# A minibinder across the helices and strands of a Malvaceae bHLH protein

The binder covered a long, largely nonpolar stretch of the target's N-terminal helices and continued onto a further helix and an exposed strand edge. The target was a bHLH domain-containing protein from Malvaceae, possibly just one domain of it.

Target sequence: MDNGNVASMRISRCLVERERRKHMKSLFTKLSSLLPIQQTKMSVPEMVDQATAYVKELQGRLEQYQGTKVQLERTCEMRKRKRMIRPVLNVRDLGYNLEVNLITGLNLEFALSDFINILQEEGADILSATCHQAGDKAMYTILCQAIYPRIGIETSSVHERLKSLIWKDVIAPM

Starting binder, 79 residues: DTYEDRLSRALNRALREFLENAPGMSDEEALEELIEIVILAHYAAKFGLILRSVAYMQELIEENAASGNGTITLDFTGL

Predicted structure:
Amino acid sequence: MDNGNVASMRISRCLVERERRKHMKSLFTKLSSLLPIQQTKMSVPEMVDQATAYVKELQGRLEQYQGTKVQLERTCEMRKRKRMIRPVLNVRDLGYNLEVNLITGLNLEFALSDFINILQEEGADILSATCHQAGDKAMYTILCQAIYPRIGIETSSVHERLKSLIWKDVIAPM
Amino acid sequence: DTYEDRLSRALNRALREFLENAPGMSDEEALEELIEIVILAHYAAKFGLILRSVAYMQELIEENAASGNGTITLDFTGL
Repeated sequence: MDNGNVASMRISRCLVERERRKHMKSLFTKLSSLLPIQQTKMSVPEMVDQATAYVKELQGRLEQYQGTKVQLERTCEMRKRKRMIRPVLNVRDLGYNLEVNLITGLNLEFALSDFINILQEEGADILSATCHQAGDKAMYTILCQAIYPRIGIETSSVHERLKSLIWKDVIAPM
Repeated sequence: DTYEDRLSRALNRALREFLENAPGMSDEEALEELIEIVILAHYAAKFGLILRSVAYMQELIEENAASGNGTITLDFTGL
């Protein structure tokens, strides 16, 4: 290889190494922004340890939630015998947000967490859940937005799946 | 199973594989993998908390049925 090719290869390697350093800095910055840490100077090994510890903490929260979910599902089954009010469901597309309204009796025949799970499966990030009780009626309002704005939330699918939950039909075995 | 259950299993698998492979990873590879794992962990934990909070709200409404009117609001925008 002549001297011109050697110099070009060295310049190319410098540009590649500069790009790697920029990429490494951006990765470090992004990961740091996702962690609940206040330290501004941290080695890569320290960052890996902090991120791993944080993930393990979140896993512990998930195991706690799983235990709570099982108990609440059992409680909901005990309440099924008290349904008295015919539900009304409305799903409104507000553009950037989706609003789900449910008017029903005070004792649901389904777990409200199953209602929320359908929304989460449809790509909804739940912003708030409100219940207004007036007499023997409860009016639930769930405000959400798309987790992935480019994909969005299919309102008709949400409506159909929520209707199926609210108006369950048990398919008898043949 | 819920979407949160599926996220939790994906998180468990991803973290286990990361820890097994970590000795052979470059710093760049490790940070890239951890970013994805932390994002997955965030959504799994958030969705689980939302499910628990809504289930608790339902219990409160049904326990207080005889005591009458009121409003409960759960705000998740700060999670």

The binder's short first helix and long second helix lay against the target's helices, while its C-terminal strand paired with target L127 to Q133. Each step mutated the parent sequence, meaning the best design up to that point. All structures and effects here are model predictions, which real binding may not follow.

## The long helix and its flanks

Step 1 combined E28I, Y43F and I50Y, and was expected to hurt. Isoleucine at binder position 28 reached target L27 but could not keep the glutamate's hydrogen bond to H23. The new F43 added contact with target Q120, and Y50 hydrogen-bonded to target D125 and the I126 backbone. Those gains may have been outweighed by the lost bond and by the binder's N-terminus leaving target N117.

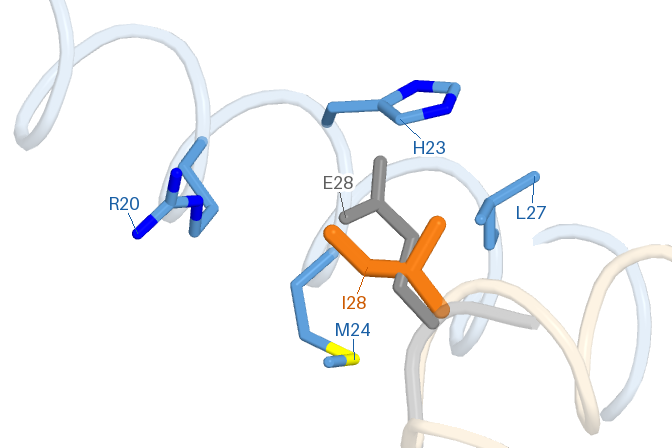
E28I beside target H23, M24 and L27, with the old side chain gray, the new one orange and target residues blue. Throughout, dashed lines are the polar contacts of just the one model drawn; some don't hold up in repeat predictions, and the text doesn't count them.

Step 2 introduced G48S and L49Y, a pair expected to help. Binder G48 had only grazed target Y65, whereas serine rested against it, and tyrosine kept the contact that leucine had made with the same ring. Fuller coverage of Y65, or a steadier helix without glycine, could explain the gain. Both mutations entered the parent sequence.

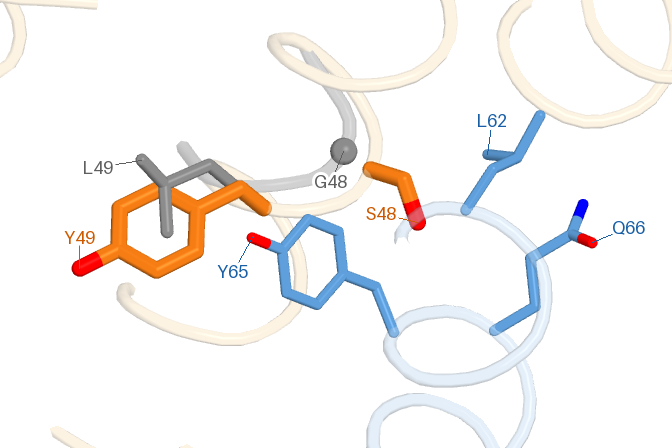
G48S and L49Y with target L62, Y65 and Q66.

In step 3, D1S, I61E and F76S were together expected to hurt. Binder position 1 had had little contact to lose. Glutamate at 61 still met target C131, but put a charge where a nonpolar side chain had been. Serine at 76 preserved backbone pairing with target L127 while giving up the phenylalanine's contact with I126. Either loss of hydrophobic cover was a plausible cause.

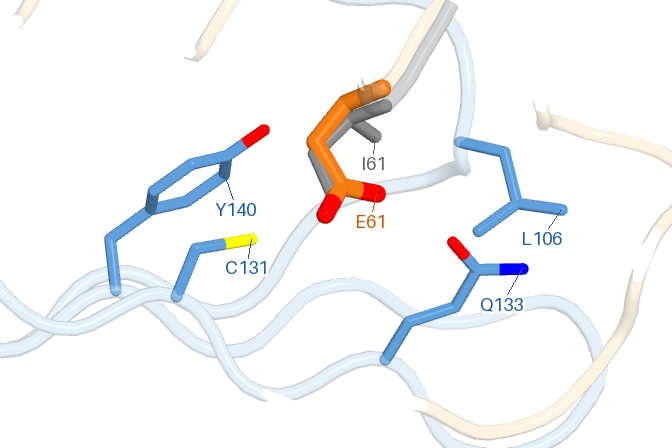
I61E near target L106, C131, Q133 and Y140.

Step 4 paired L51E with I61E and was likewise expected to hurt. Binder L51 had lain among target K69, S113, I116, N117 and Q120, bridging two helices. Glutamate kept only K69, through a salt bridge, which probably compensated poorly for the lost packing. The accompanying I61E could also have been responsible.

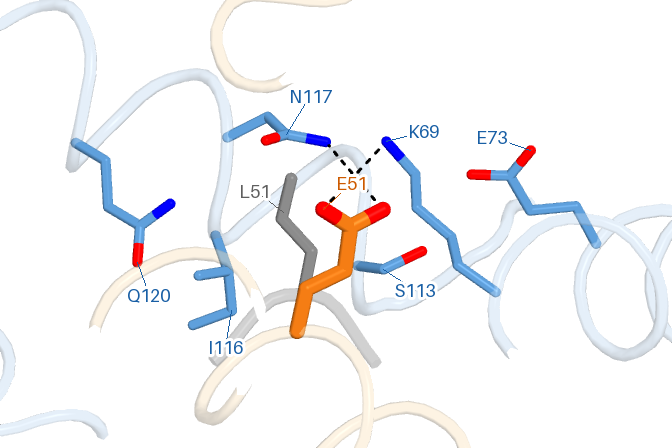
L51E amid target K69, E73, S113, I116, N117 and Q120.

## The strand edge and the N-terminal contacts

Step 5 tried Y56R and T71S, with no appreciable change expected. Arginine lay against target L72 as tyrosine had, presumably using its aliphatic stem. Serine at binder position 71 lost the hydrogen bond to target H132, suggesting that this side-chain bond mattered little. The parent sequence was retained, as after every neutral step.

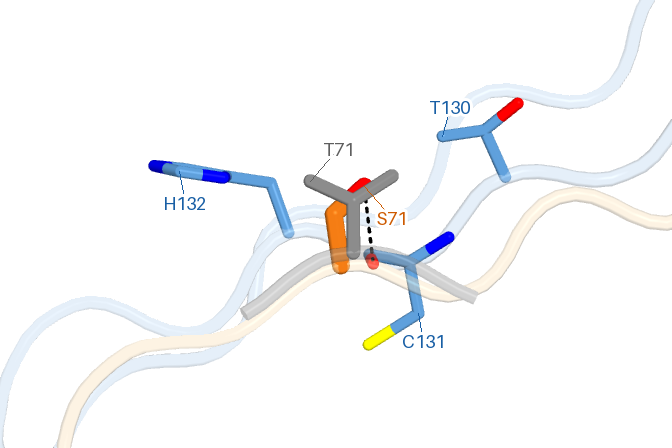
T71S alongside target T130, C131 and H132.

Y3A, R6T and L74K, in step 6, were expected to make little difference. Alanine at binder position 3 kept the backbone bond to target N117 and still touched Q120 and E121, while lysine at 74 kept the backbone pairing with target A129. Such bonds need no particular side chain. Threonine at 6 gave up the salt bridge to target E121 without evident cost.

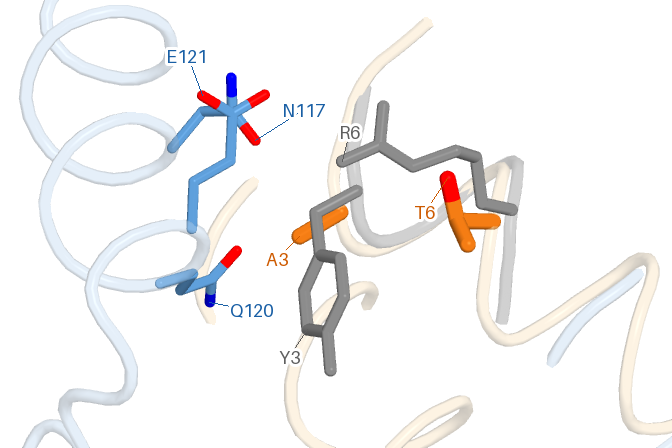
Y3A and R6T facing target N117, Q120 and E121.

## Along the target's helices

Step 7 brought together E28K, F47Y and Y49R, which were expected to hurt. Lysine, like isoleucine earlier, lost binder position 28's hydrogen bond to target H23. Tyrosine at 47 bonded to target N117 but left I147, and the binder's N-terminus again lost N117, possibly through competition. Arginine at 49 still touched target Y65, though without an aromatic ring to offer.

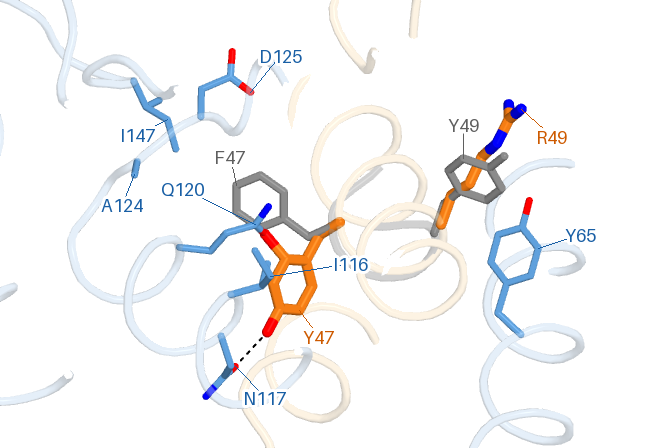
F47Y and Y49R with target Y65, N117, Q120 and I147.

The mutations of step 8, L34F, S48N and D75W, were expected to hurt as well. Phenylalanine at binder position 34 traded target L31 for T52, perhaps because a rigid ring fitted the leucine's seat poorly. Asparagine at 48 extended to target L62, and tryptophan at 75 settled on target S128. Meanwhile the binder's first helix lost contacts at target Q59 and Q66, so the added bulk may have disturbed the fit.

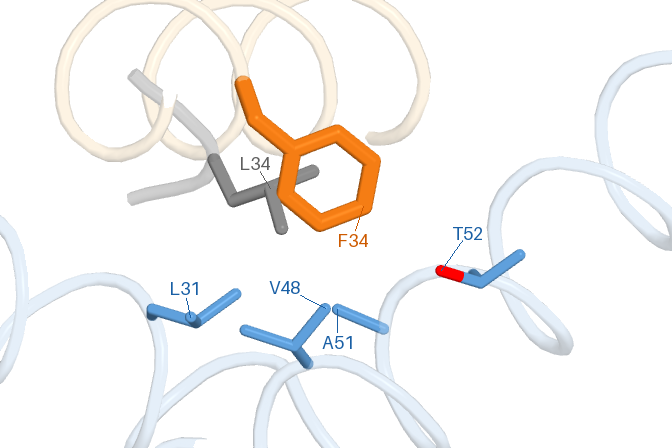
L34F among target L31, V48, A51 and T52.

For step 9, R6M and Q58N, the expected effect was neutral. The salt bridge to target E121 again seemed dispensable. The shorter asparagine at binder position 58 still touched target L112 but lost the glutamine's hydrogen bonds to the F110 and L112 backbone. The contacts did not explain why this cost so little.

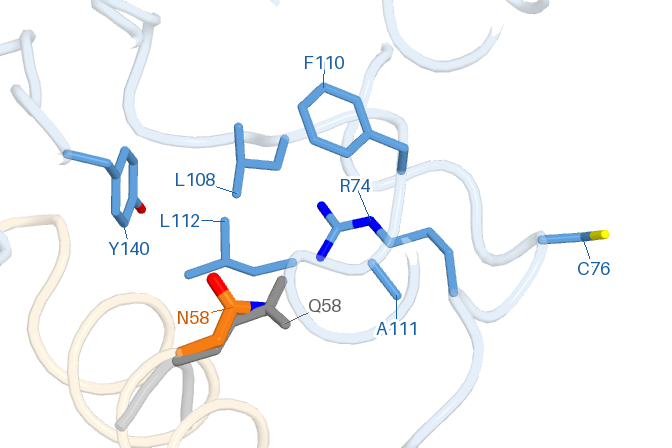
Q58N near target C76, F110, A111 and L112.

Step 10 made L51W and M57I and was expected to hurt. Tryptophan at binder position 51 reached target E73 and bonded to the S113 backbone, but lost I116, N117 and Q120. Isoleucine at 57 no longer held target C131 or Y140, probably lacking methionine's reach. Either mutation could have weakened the packing between the target's helices and strands.

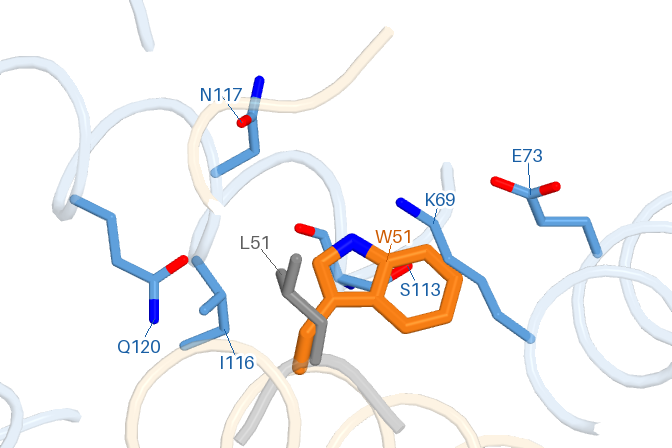
L51W surrounded by target K69, E73, S113, I116, N117 and Q120.

Step 11 comprised L15F, P23E and R52M, a set expected to help. Binder L15 had touched only target V55, while phenylalanine spread over T52, V55, K56 and Q59. Methionine at 52 kept arginine's contacts with target Y65, T68 and K69, and may have gained by removing a positive charge beside that lysine. Binder position 23 made no lasting contact before or after. All three mutations joined the parent sequence, their individual shares unresolved.

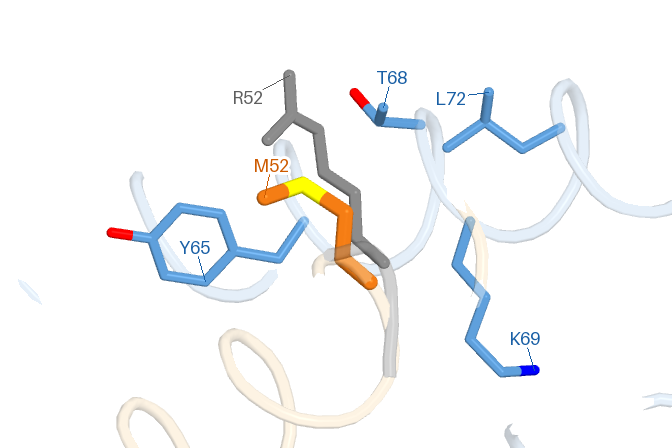
R52M against target Y65, T68, K69 and L72.

## The rim of the interface

Step 12 applied T2S, E4N and E62L, and was expected neither to help nor to hurt. Binder positions 2 and 4 loosened their hold on target N117 and Q66, respectively. Leucine at 62 exchanged a hydrogen bond to the target's L108 backbone for contact with C76, still touching N107. The gains and losses may have balanced.

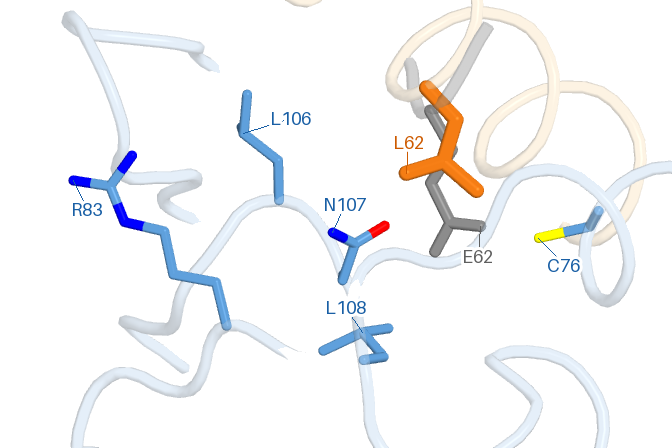
E62L near target C76, N107 and L108.

With I39L and A44V in step 13, little change was expected. Binder position 39 stayed on target L34, and position 44 on target L62. Both mutations preserved nonpolar character and found no new partner, consistent with some tolerance of side-chain shape here.

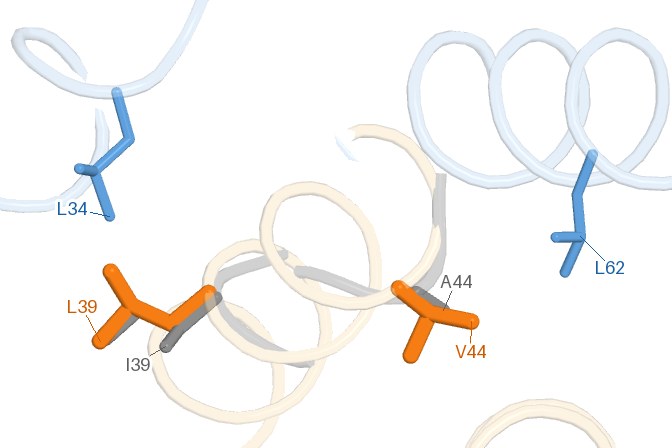
I39L and A44V with target L34 and L62.

## The middle of the long helix and its neighbors

Step 14 tested A45P with L51I and was expected to hurt. Proline at binder position 45 pressed more closely on target L58, L62 and Y65. Isoleucine at 51 added target N117 and Q120 to leucine's contacts. The likelier problem lay in the backbone, since proline interrupts helical hydrogen bonding and isoleucine favors helices less than leucine. Farther along that helix, binder V54 lost target S113 and binder E59 lost target L72.

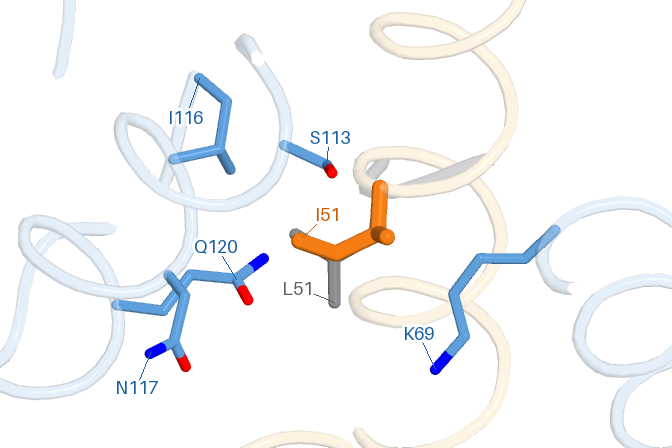
L51I between target K69, S113, I116, N117 and Q120.

D27T and Y49F made up step 15, with an essentially unchanged result expected. Threonine at binder position 27 kept target V44 and added M24. Phenylalanine at 49 lay on target Y65 as tyrosine had, suggesting that the hydroxyl was unnecessary.

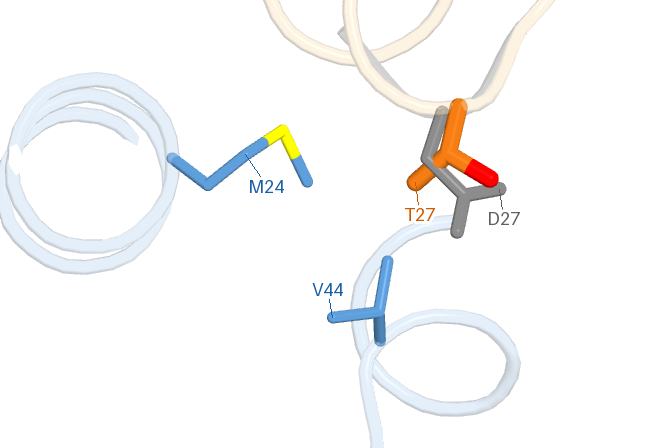
D27T beside target M24 and V44.

Step 16 combined V38I, K46G and F47M, and its expected effect was negligible. Isoleucine at binder position 38 shifted from target L31 and L35 toward A51 and V55, remaining on nonpolar ground. Glycine at 46 removed the salt bridge to target D125, and methionine at 47 kept target Q120 but lost I147. Those contacts were either minor or offset by other changes.

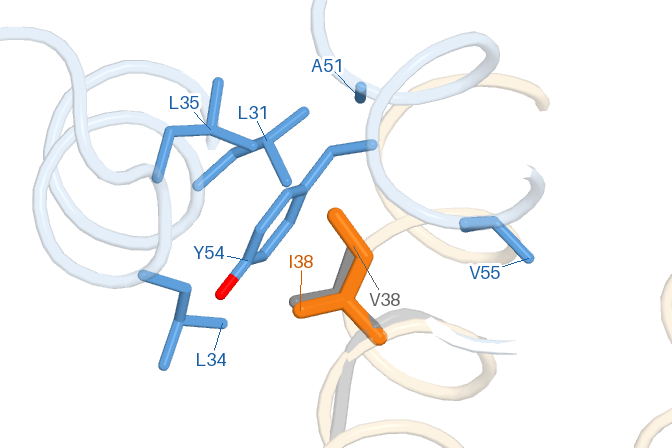
V38I among target L31, L34, L35, A51, Y54 and V55.

In step 17, Y3F, E4K and N12D were expected to leave matters about level. Phenylalanine at binder position 3 reproduced tyrosine's contacts. Lysine at 4 still hydrogen-bonded to target Q66, and aspartate at 12 to target Q59. A glutamine amide can both donate and accept hydrogen bonds, which may explain the tolerance of altered charge.

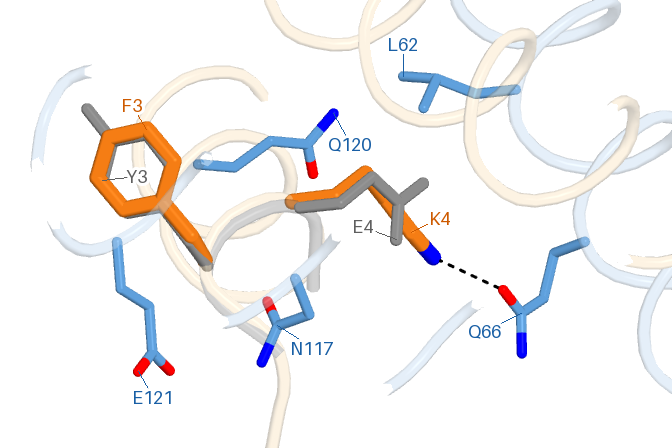
Y3F and E4K with target L62, Q66, N117, Q120 and E121.

## The whole interface

The best design was the one from step 11, carrying L15F, P23E, G48S, L49Y and R52M. It was expected to improve on the start, and its interface was predicted with confidence.

Final binder: DTYEDRLSRALNRAFREFLENAEGMSDEEALEELIEIVILAHYAAKFSYILMSVAYMQELIEENAASGNGTITLDFTGL

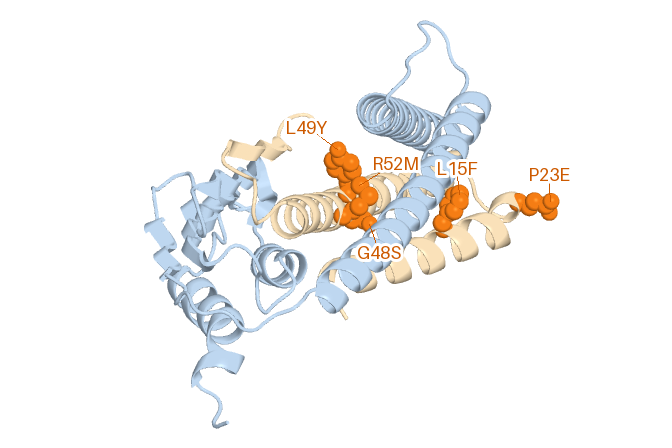
The final complex, with the target pale blue, the binder pale orange and side chains that differ from the start as orange spheres.

The predictions favored a continuous nonpolar face on an unbroken long helix. Binder L31, L34, I35 and V38 covered the target's N-terminal helices, while binder L51, V54, M57 and I61 covered target I116, L112, Y140 and C131. The favored combinations also placed phenylalanine at binder position 15 over target V55, and serine at 48, an aromatic ring at 49 and methionine at 52 around target Y65.

Among polar contacts, the predictions supported keeping binder E28 against target H23. Backbone pairing from binder positions 70 to 76 along target L127 to Q133 was a feature of the best design, with binder F76 covering target I126. The salt bridges from binder positions 6 and 46 appeared optional, and positions 3 and 4 tolerated varied side chains.

The predictions disfavored designs with glutamate at binder position 51 or 61, large rings at 34 or 51, shorter side chains at 57 or 76, or proline at 45. Every replacement of binder L51 came in a step expected to hurt. Because mutations were always tested in groups, these cautions rest on combinations, but extra contacts did not reliably compensate for disturbing the nonpolar face or the helix that carried it.